Side-chain changes in a minibinder against bacterial ribosomal protein uL10

The site on the bacterial large ribosomal subunit protein uL10 posed a problem of covering a long, largely nonpolar surface. Helices rich in leucine and alanine made up most of it, with serines and lysines interspersed and a strand at one end. A binder had to fit these greasy side chains while accommodating the polar groups among them. All structures and effects reported here came from a predictive model, not from measurement, and real binding may differ.

Target sequence: MSLQRSEKEAVISEVSRLVAKAQTLVLAEYRGITVADMTKLRVQARSNGVRLSVLKNTLARRAVAGSAFDVLAGQMTGPLIYGFSEDAVAAAKVVAEFAKTNDKLVIRAGAFAGKALDVNGVKQLASIPSKEVLLAQLCGLLMSPISRTAVVLSALAAKKGEGEGVGQAQAVPA

Starting binder sequence: SRMKRLLKRLFRIIKRRIRILKRMARRVRRRMRRRGATRETVRRMRIIKANIRHSGKQMKVISQLLLLMRGQ

Here is the predicted structure of the unmutated complex.
């Protein structure tokens, strides 16, 4: 007689385990997506360590209650697919990349580190390069001639209030 | 982690540098209003603005790194 209740509790328990491990949750509308396209999305998600689940919103709200993703409870309306990832950006990347070529998948919202993200926030998270690429970019920025000029200018200004030697800064070669 | 702490320290250093550069830009702008724009004051303003933009790029990359490392 309580199979529906035990099935509900099993779903909530499973989602709660995902919530405990995940850094990021992305919500997307999927109305009208074909089975073929949904299969493509699930393959891309699996390849990137993203757990995709179509959940009843009432169960999802219960599963995230008291967690870092509770900030999304008010957004859990209508037919939604839920993307969880332990990687900070994977869920956002998979959903945002797929949405670029399929107008049936529409980003609703997301959450990362206890902060709610709107559509633009999810897209920004999706755009972040890998740690290796970011470190290479930072090294390049720190080693540039213009960076050395900024260090000297700020050091002079700190000693003399605001230094007067700004016009002597070297130009960055083309 | 040790890397995370170093990136936070670097972020604070660059933030302070931008604050100082913006103060310098205000002084040059005030001089331009009082004495008019000269080739020297225009050149100084261009250099200061370029350094602010470059430091801003550094802060953006550091912020993105710190965001990626938040769950580690």
């Amino acid at each position: 007689m309580s199979l529906q209740r035990s099935e509900k509790e099993a779903v909530i328990s499973e989602v709660s385990r995902l919530v405990a491990k995940a850094q990021t949750l992305v919500l997307a509308e999927y109305r009208g997506i074909t089975v073929a396209d949904m299969t493509k999305l699930r393959v891309q998600a699996r390849s990137n360590g993203v757990r995709l689940s179509v959940l009843k919103n009432t169960l999802a709200r219960r599963a995230v209650a008291g967690s870092a993703f509770d900030v999304l409870a008010g957004q859990m309306t209508g037919p939604l697919i839920y993307g969880f990832s332990e990687d900070a950006v994977a869920a956002a990347k998979v959903v945002a990349e797929f949405a670029k070529t399929n107008d049936k998948l529409v980003i609703r919202a997301g959450a990362f580190a206890g902060k709610a993200l709107d559509v633009n926030g999810v897209k920004q998270l999706a755009s972040i390069p890998s740690k290796e690429v970011l470190l290479a970019q930072l090294c390049g920025l720190l080693m540039s001639p213009i960076s050395r000029t900024a260090v000297v200018l700020s050091a002079l200004a700190a000693k003399k209030g605001e230094g007067e030697g700004v016009g002597q800064a070297q130009a960055v070669p083309a | 982690s040790r890397m995370k702490r170093l990136l936070k320290r670097l972020f604070r250093i660059i933030k302070r540098r931008i604050r100082i550069l913006k103060r310098m830009a205000r002084r040059v702008r005030r001089r331009m209003r009082r004495r008019g724009a000269t080739r020297e004051t225009v050149r100084r303003m261009r250099i200061i603005k370029a350094n602010i933009r470059h430091s801003g790029k550094q802060m953006k990359v550091i912020s993105q790194l710190l965001l990626l490392m938040r769950g580690q």

The starting design was a 72-residue minibinder with two helices, the second supplying most of the contacts. Each mutant was made from, and compared with, the best design up to that point, called the template.

The first mutant had glutamate in place of Ile20, which lay in the first helix against target Ser154, and tyrosine in place of Leu65, which lay in the second against target Lys131, Leu134 and Leu135. Predicted affinity stayed about level, and the template was kept. Glu20 found no lasting partner, Tyr65 retained target Lys131 and Leu134 but not Leu135, and binder Arg17 lost its packing. These losses did not explain the even result.

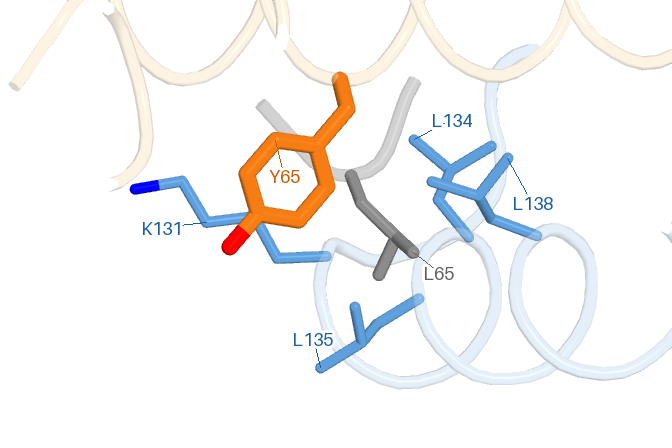
Tyrosine in place of Leu65 near target Lys131, Leu134, Leu135 and Leu138, with the old side chain gray, the new one orange and target residues blue. In every panel, a dashed line is a polar contact in that particular model; a bond that most other predictions lack is treated as absent in the text.

Isoleucine was put in place of Leu67, which rested on target Phe112 from the end of the second helix. The calculation favored neither version, so leucine stayed. Ile67 touched target Ile128 instead, apparently trading one nonpolar contact for another.

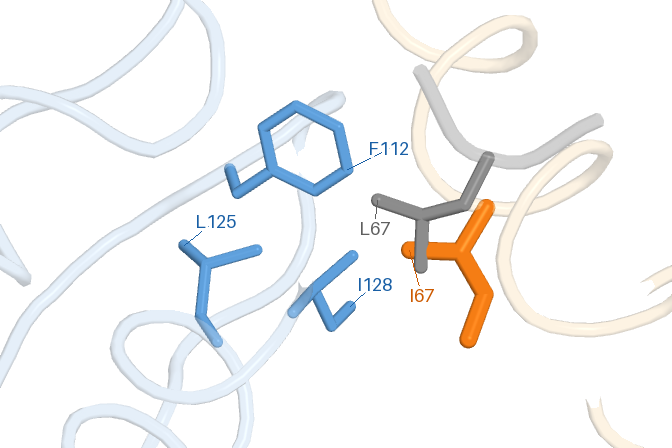
Isoleucine in place of Leu67, with target Phe112, Leu125 and Ile128.

Asparagine was tested in place of His54, in the second helix. The histidine had hydrogen-bonded to target Ser144 and the Leu141 backbone and lain against Leu141, Ile146 and Ser147. The prediction hardly moved, and the change was dropped. Asn54 kept only target Ile146, while binder Arg70 ceased to sit near the like-charged target Lys115. That relief might have offset the losses, or the histidine contributed less than its contacts implied.

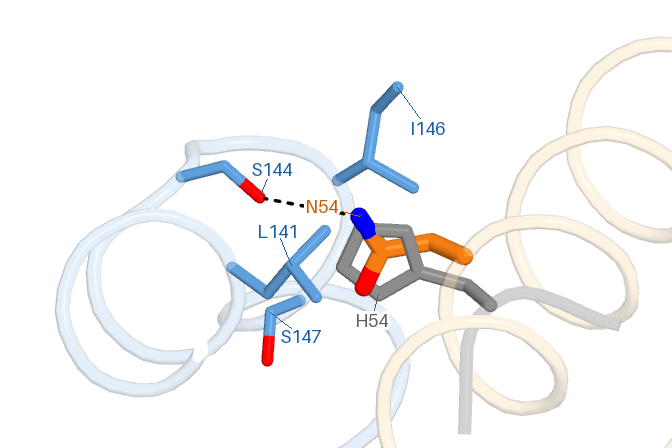
Asparagine in place of His54, with target Leu141, Ser144, Ile146 and Ser147.

The next mutant had proline in place of Ala50, a second-helix residue that grazed target Ile146. It came out even with the template and was not retained. Pro50 was just as peripheral, and the strain that proline usually brings to a helix had no evident cost.

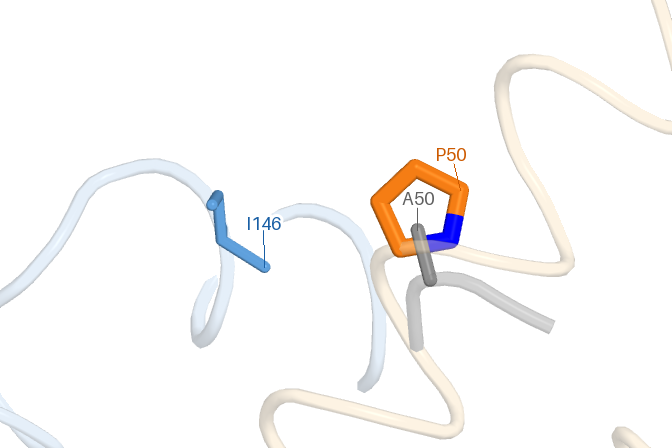
Proline in place of Ala50, beside target Ile146.

Valine was introduced in place of Arg70, in the binder's terminal loop, where the arginine sat close to the positive charge of target Lys115. Predicted affinity rose, and this mutant became the template. Val70 settled on target Phe112, and binder Leu68 gained target Val89. The likely benefit was the exchange of a repulsive pairing for nonpolar packing.

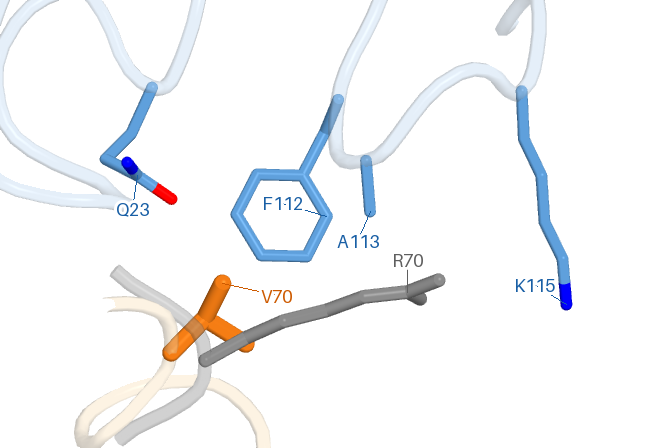
Valine in place of Arg70, with target Gln23, Phe112, Ala113 and Lys115.

Two second-helix changes followed, methionine in place of Gln64 and serine in place of Leu68. Both old residues touched target Ile128 and Leu134, and the leucine also reached Val89 and Lys131. The pair was strongly disfavored by the calculation and discarded. Met64 preserved the glutamine's contacts, but Ser68 only brushed target Lys131, and binder Leu67 lost target Ile128. Removing a well-enclosed leucine was the more plausible cause, although neither change was tested alone.

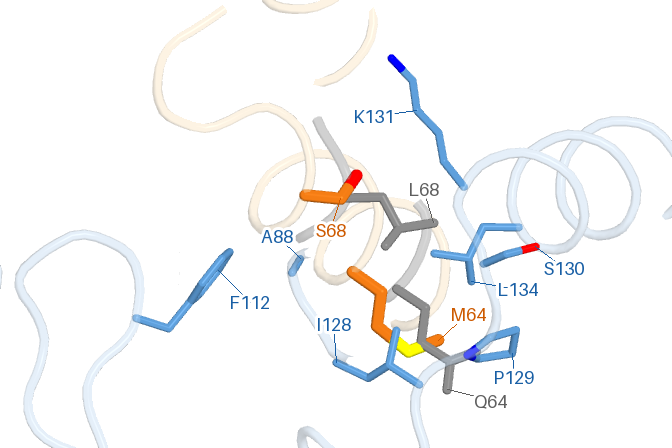
Serine in place of Leu68 and methionine in place of Gln64, with target residues including Phe112, Ile128, Lys131 and Leu134.

Alanine in place of Leu21 was combined with asparagine in place of Leu67. Leu21, in the first helix, had covered target Leu153, and Leu67 in this template touched target Phe112, Leu125 and Ile128. The mutant came out behind in the prediction and was set aside. The binder shifted, Ala21 held no stable contact, Asn67 scarcely reached target Phe112, and binder Arg17 lost its packing. Nonpolar contact had been removed from both helices, and either loss could have been responsible.

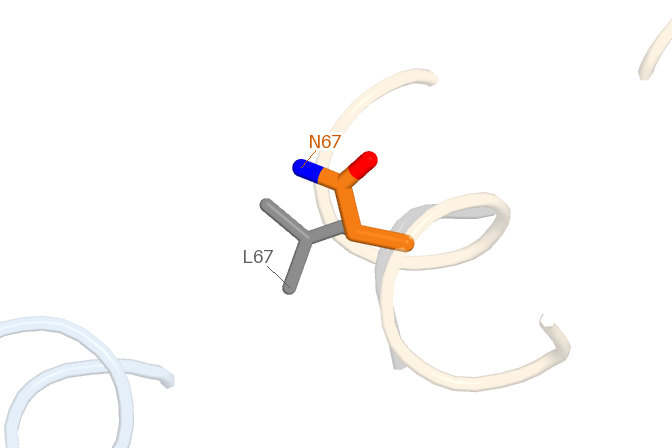
Asparagine in place of Leu67, with the old binder laid onto the new pose and no target residue close enough to be drawn.

Another mutant carried glutamate in place of Leu10, a first-helix residue by then only skimming target Leu142, and leucine in place of Asn51, which reached from the second helix to touch target Ala150 and hydrogen-bond to its backbone. Predicted affinity was essentially unchanged, and the template stood. Glu10 remained marginal, while Leu51 spread over target Ile146, Thr149, Ala150 and Leu153. The added packing may have merely compensated for the lost hydrogen bond.

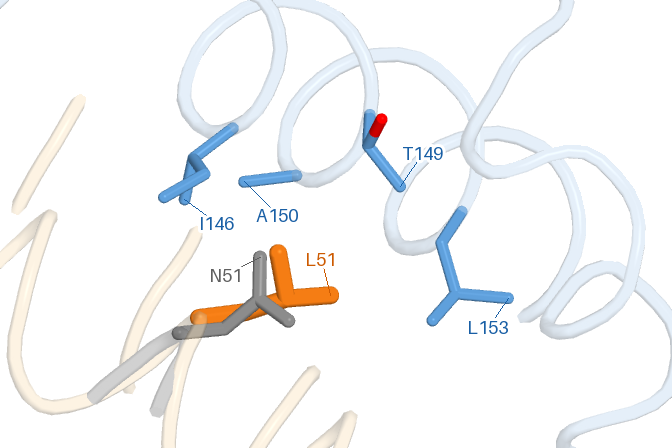
Leucine in place of Asn51, with target Ile146, Thr149, Ala150 and Leu153.

Methionine in place of Ile20 was paired with alanine in place of Asn51, replacing the residues that met target Ser154 and Ala150, respectively. The calculation favored the pair, and both were carried forward. Met20 extended to target Ala158 while keeping Ser154, and Ala51 stayed on target Ala150 without the hydrogen bond. Binder Leu21 gained target Ala150 and Ser154, although binder His54 lost its bond to target Ser144. A closer fit of the first helix was a reasonable explanation, but the credit could not be divided between the changes.

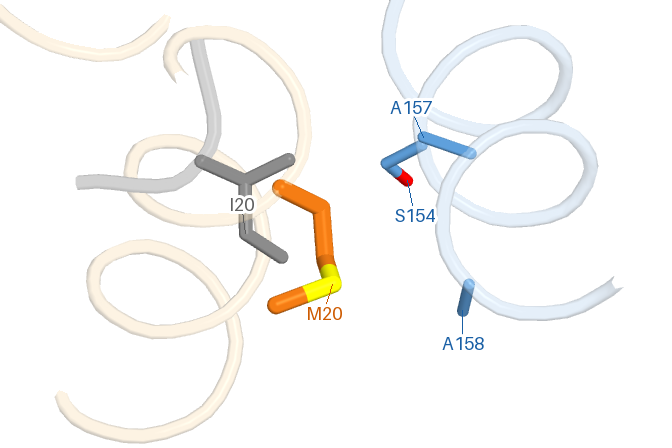
Methionine in place of Ile20, with target Ser154, Ala157 and Ala158.

Glutamine was put in place of Arg17, which ran from the first helix along target Ala150, Val151 and Ser154, and isoleucine in place of Gln64, which touched target Ile128 and Leu134. Predicted affinity fell, so neither was adopted. Both new residues kept the old partners, but the binder's end rearranged. Its Leu67 lost target Leu125 and Ile128, its Leu68 exchanged target Lys131 for Ala88, and backbone hydrogen bonds formed to target Gln23. The disturbed packing may have outweighed those bonds, though the contacts did not settle the cause.

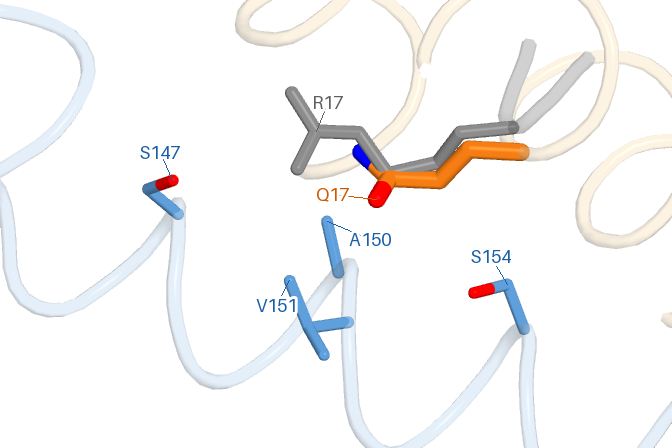
Glutamine in place of Arg17, with target Ser147, Ala150, Val151 and Ser154.

Asparagine was tried in place of Val61, which fitted against target Leu134, Gln137 and Leu138 from the second helix. This change was expected to hurt severely and was rejected. The model could no longer place the binder reliably. An amide pressed between leucines would probably give up its hydrogen bonds to water with little in return.

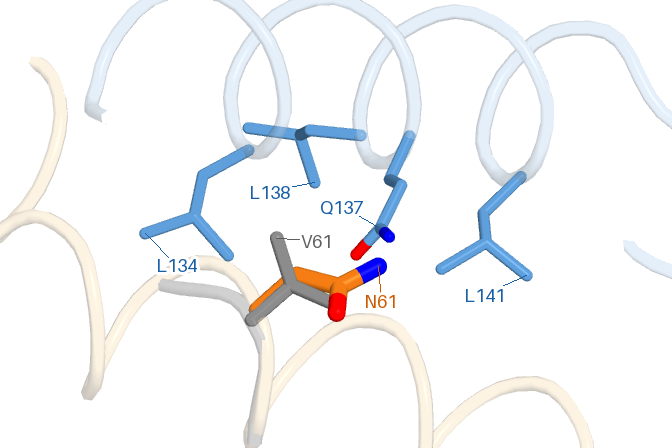
Asparagine in place of Val61, laid onto the template's pose, with target Leu134, Gln137, Leu138 and Leu141.

Tryptophan in place of Arg31, a first-helix residue then without a stable partner, was combined with phenylalanine in place of Leu65, which touched target Lys131, Leu134 and Leu135. The mutant came out far behind in the prediction and was not kept. No dependable binding arrangement emerged. Tyrosine had been tolerated at position 65 in an earlier double mutant, so an aromatic ring there was not a sufficient explanation, and the cause remained open.

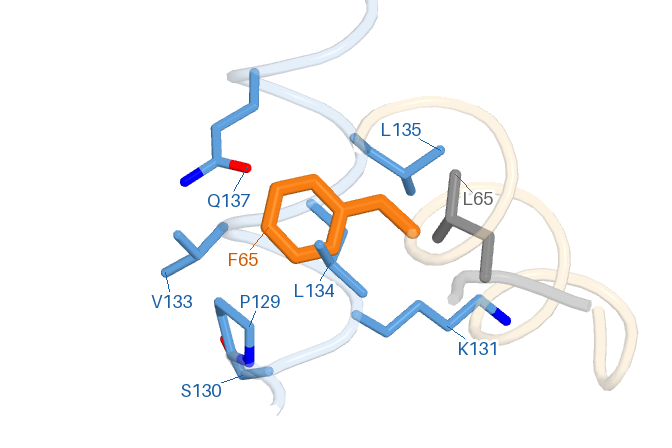
Phenylalanine in place of Leu65, laid onto the template's pose, with target residues including Lys131, Leu134 and Leu135.

Alanine was put in place of Arg27, in the first helix, which lightly touched target Gly161, Glu162 and Gly163. The prediction was indifferent, and arginine remained. Ala27 had no persistent contact and binder Arg44 lost target Val166, suggesting that these peripheral contacts contributed little.

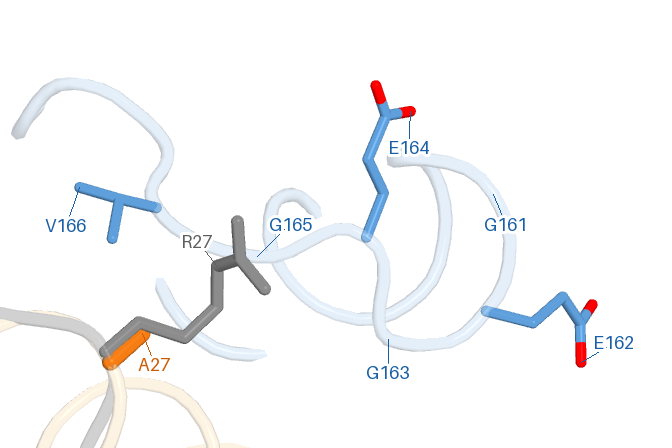
Alanine in place of Arg27, with the target segment from Gly161 to Val166.

Tryptophan was tested in place of Gln58, in the second helix. The glutamine lay on target Leu141 and hydrogen-bonded to its backbone and to target Ser147. Predicted affinity fell sharply, and the template was retained. Trp58 reached target Leu138, Leu141 and Leu142, but both hydrogen bonds disappeared and the binder moved, with its Arg17 losing target Ala150 and Ser154 and its Met20 losing target Ala158. The large ring probably removed a polar anchor and displaced the first helix.

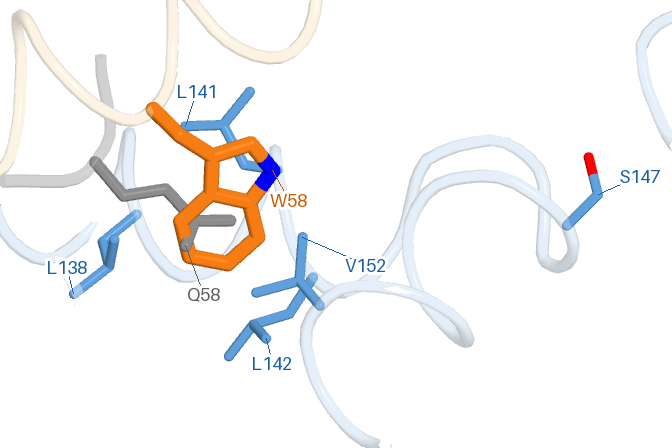
Tryptophan in place of Gln58, with target Leu138, Leu141, Leu142, Ser147 and Val152.

Isoleucine in place of Leu67 was tried again, now on the template containing Met20, Ala51 and Val70, where the leucine touched target Phe112, Leu125 and Ile128. This time it came out ahead in the prediction and became the template. Ile67 gave up target Leu125 but held both Phe112 and Ile128, and binder Leu68 gained target Ser130. The benefit seemed to depend on context, perhaps on neighboring Val70, although the contacts did not fully account for it.

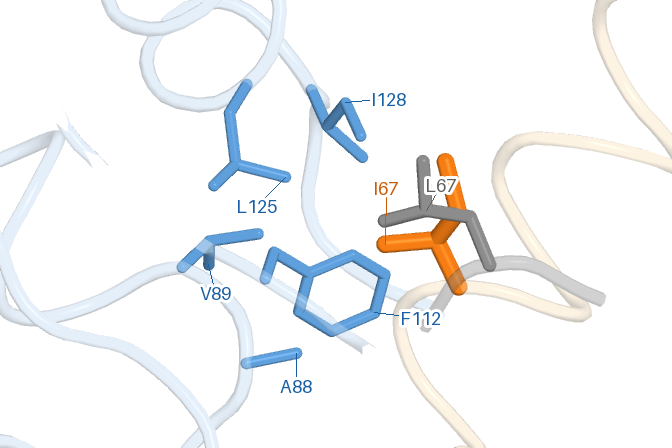
Isoleucine in place of Leu67, with target Ala88, Val89, Phe112, Leu125 and Ile128.

Alanine in place of Arg27 was also repeated, with the arginine now glancing off target Ala157. Predicted affinity again held steady, and the change was not taken up. Ala27 had no regular partner, consistent with a position at the edge of the site.

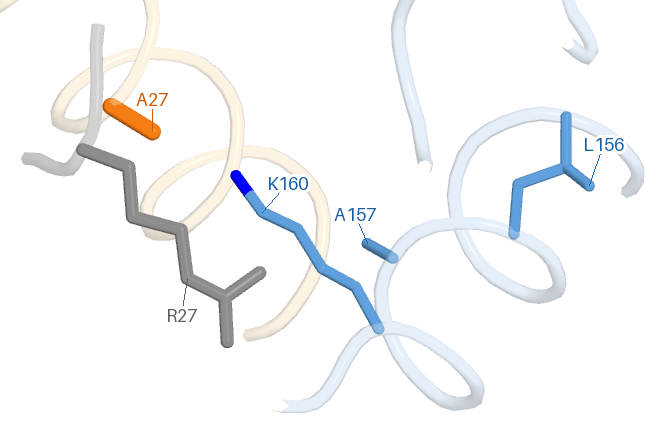
Alanine in place of Arg27, with target Leu156, Ala157 and Lys160.

Alanine was placed at the position of Glu40, a second-helix residue with no lasting target contact. The change was expected neither to help nor to hurt, and glutamate stayed. Ala40 likewise made no sustained contact, so the position probably lay outside the working interface.

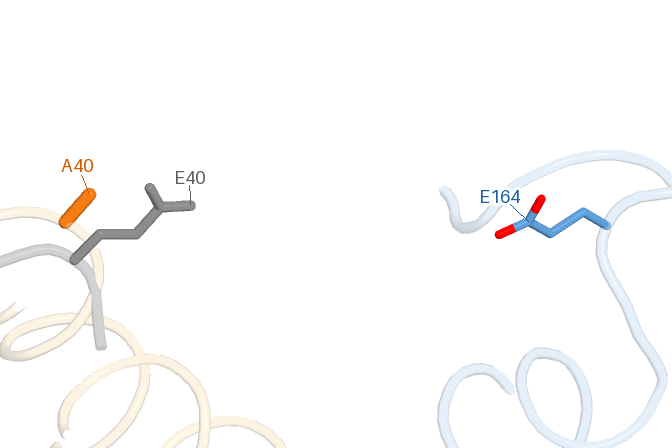
Alanine in place of Glu40, with target Glu164.

The best design overall had methionine in place of Ile20, alanine in place of Asn51, isoleucine in place of Leu67 and valine in place of Arg70. It came out far ahead of the starting design in the prediction, and its interface was modelled with confidence.

Final binder sequence: SRMKRLLKRLFRIIKRRIRMLKRMARRVRRRMRRRGATRETVRRMRIIKAAIRHSGKQMKVISQLLILMVGQ

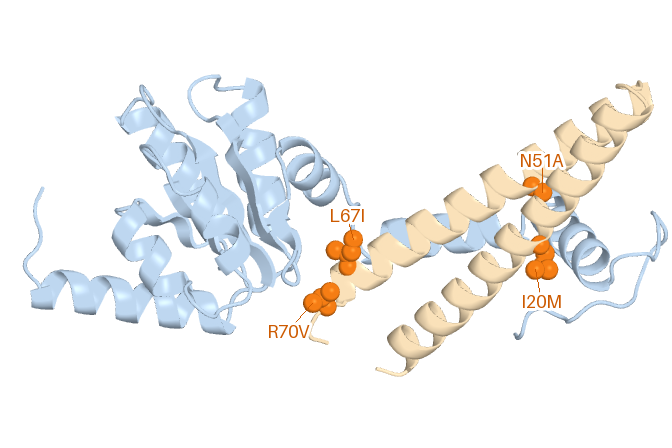
The whole final complex, with the target pale blue, the binder pale orange and side chains that differ from the start shown as orange spheres.

The predictions favored a binder whose second helix laid aliphatic side chains along the target's nonpolar surface. Binder Val61 against target Leu134 and Leu138 had the clearest support, with Leu65 and Leu68 continuing the stripe and Ile67 and Val70 covering target Phe112. Binder Gln58 supplied hydrogen bonds to target Ser147 and the Leu141 backbone, whereas neighboring His54 proved replaceable by asparagine. Along the target helix from Ala150 to Ala158, the favored set was binder Arg17, Met20, Leu21 and Met24, with a small Ala51 alongside. Binder Arg31 formed a salt bridge with target Glu164 in the final model, but its value was not isolated, and binder positions 27, 40 and 50 tolerated the changes tried.

The predictions argued against a polar amide at binder position 61, a bulky ring at 58 and a positive charge at 70, near target Lys115. On the weaker evidence of double mutants, they also disfavored small or polar replacements for the nonpolar residues at binder positions 21, 67 and 68.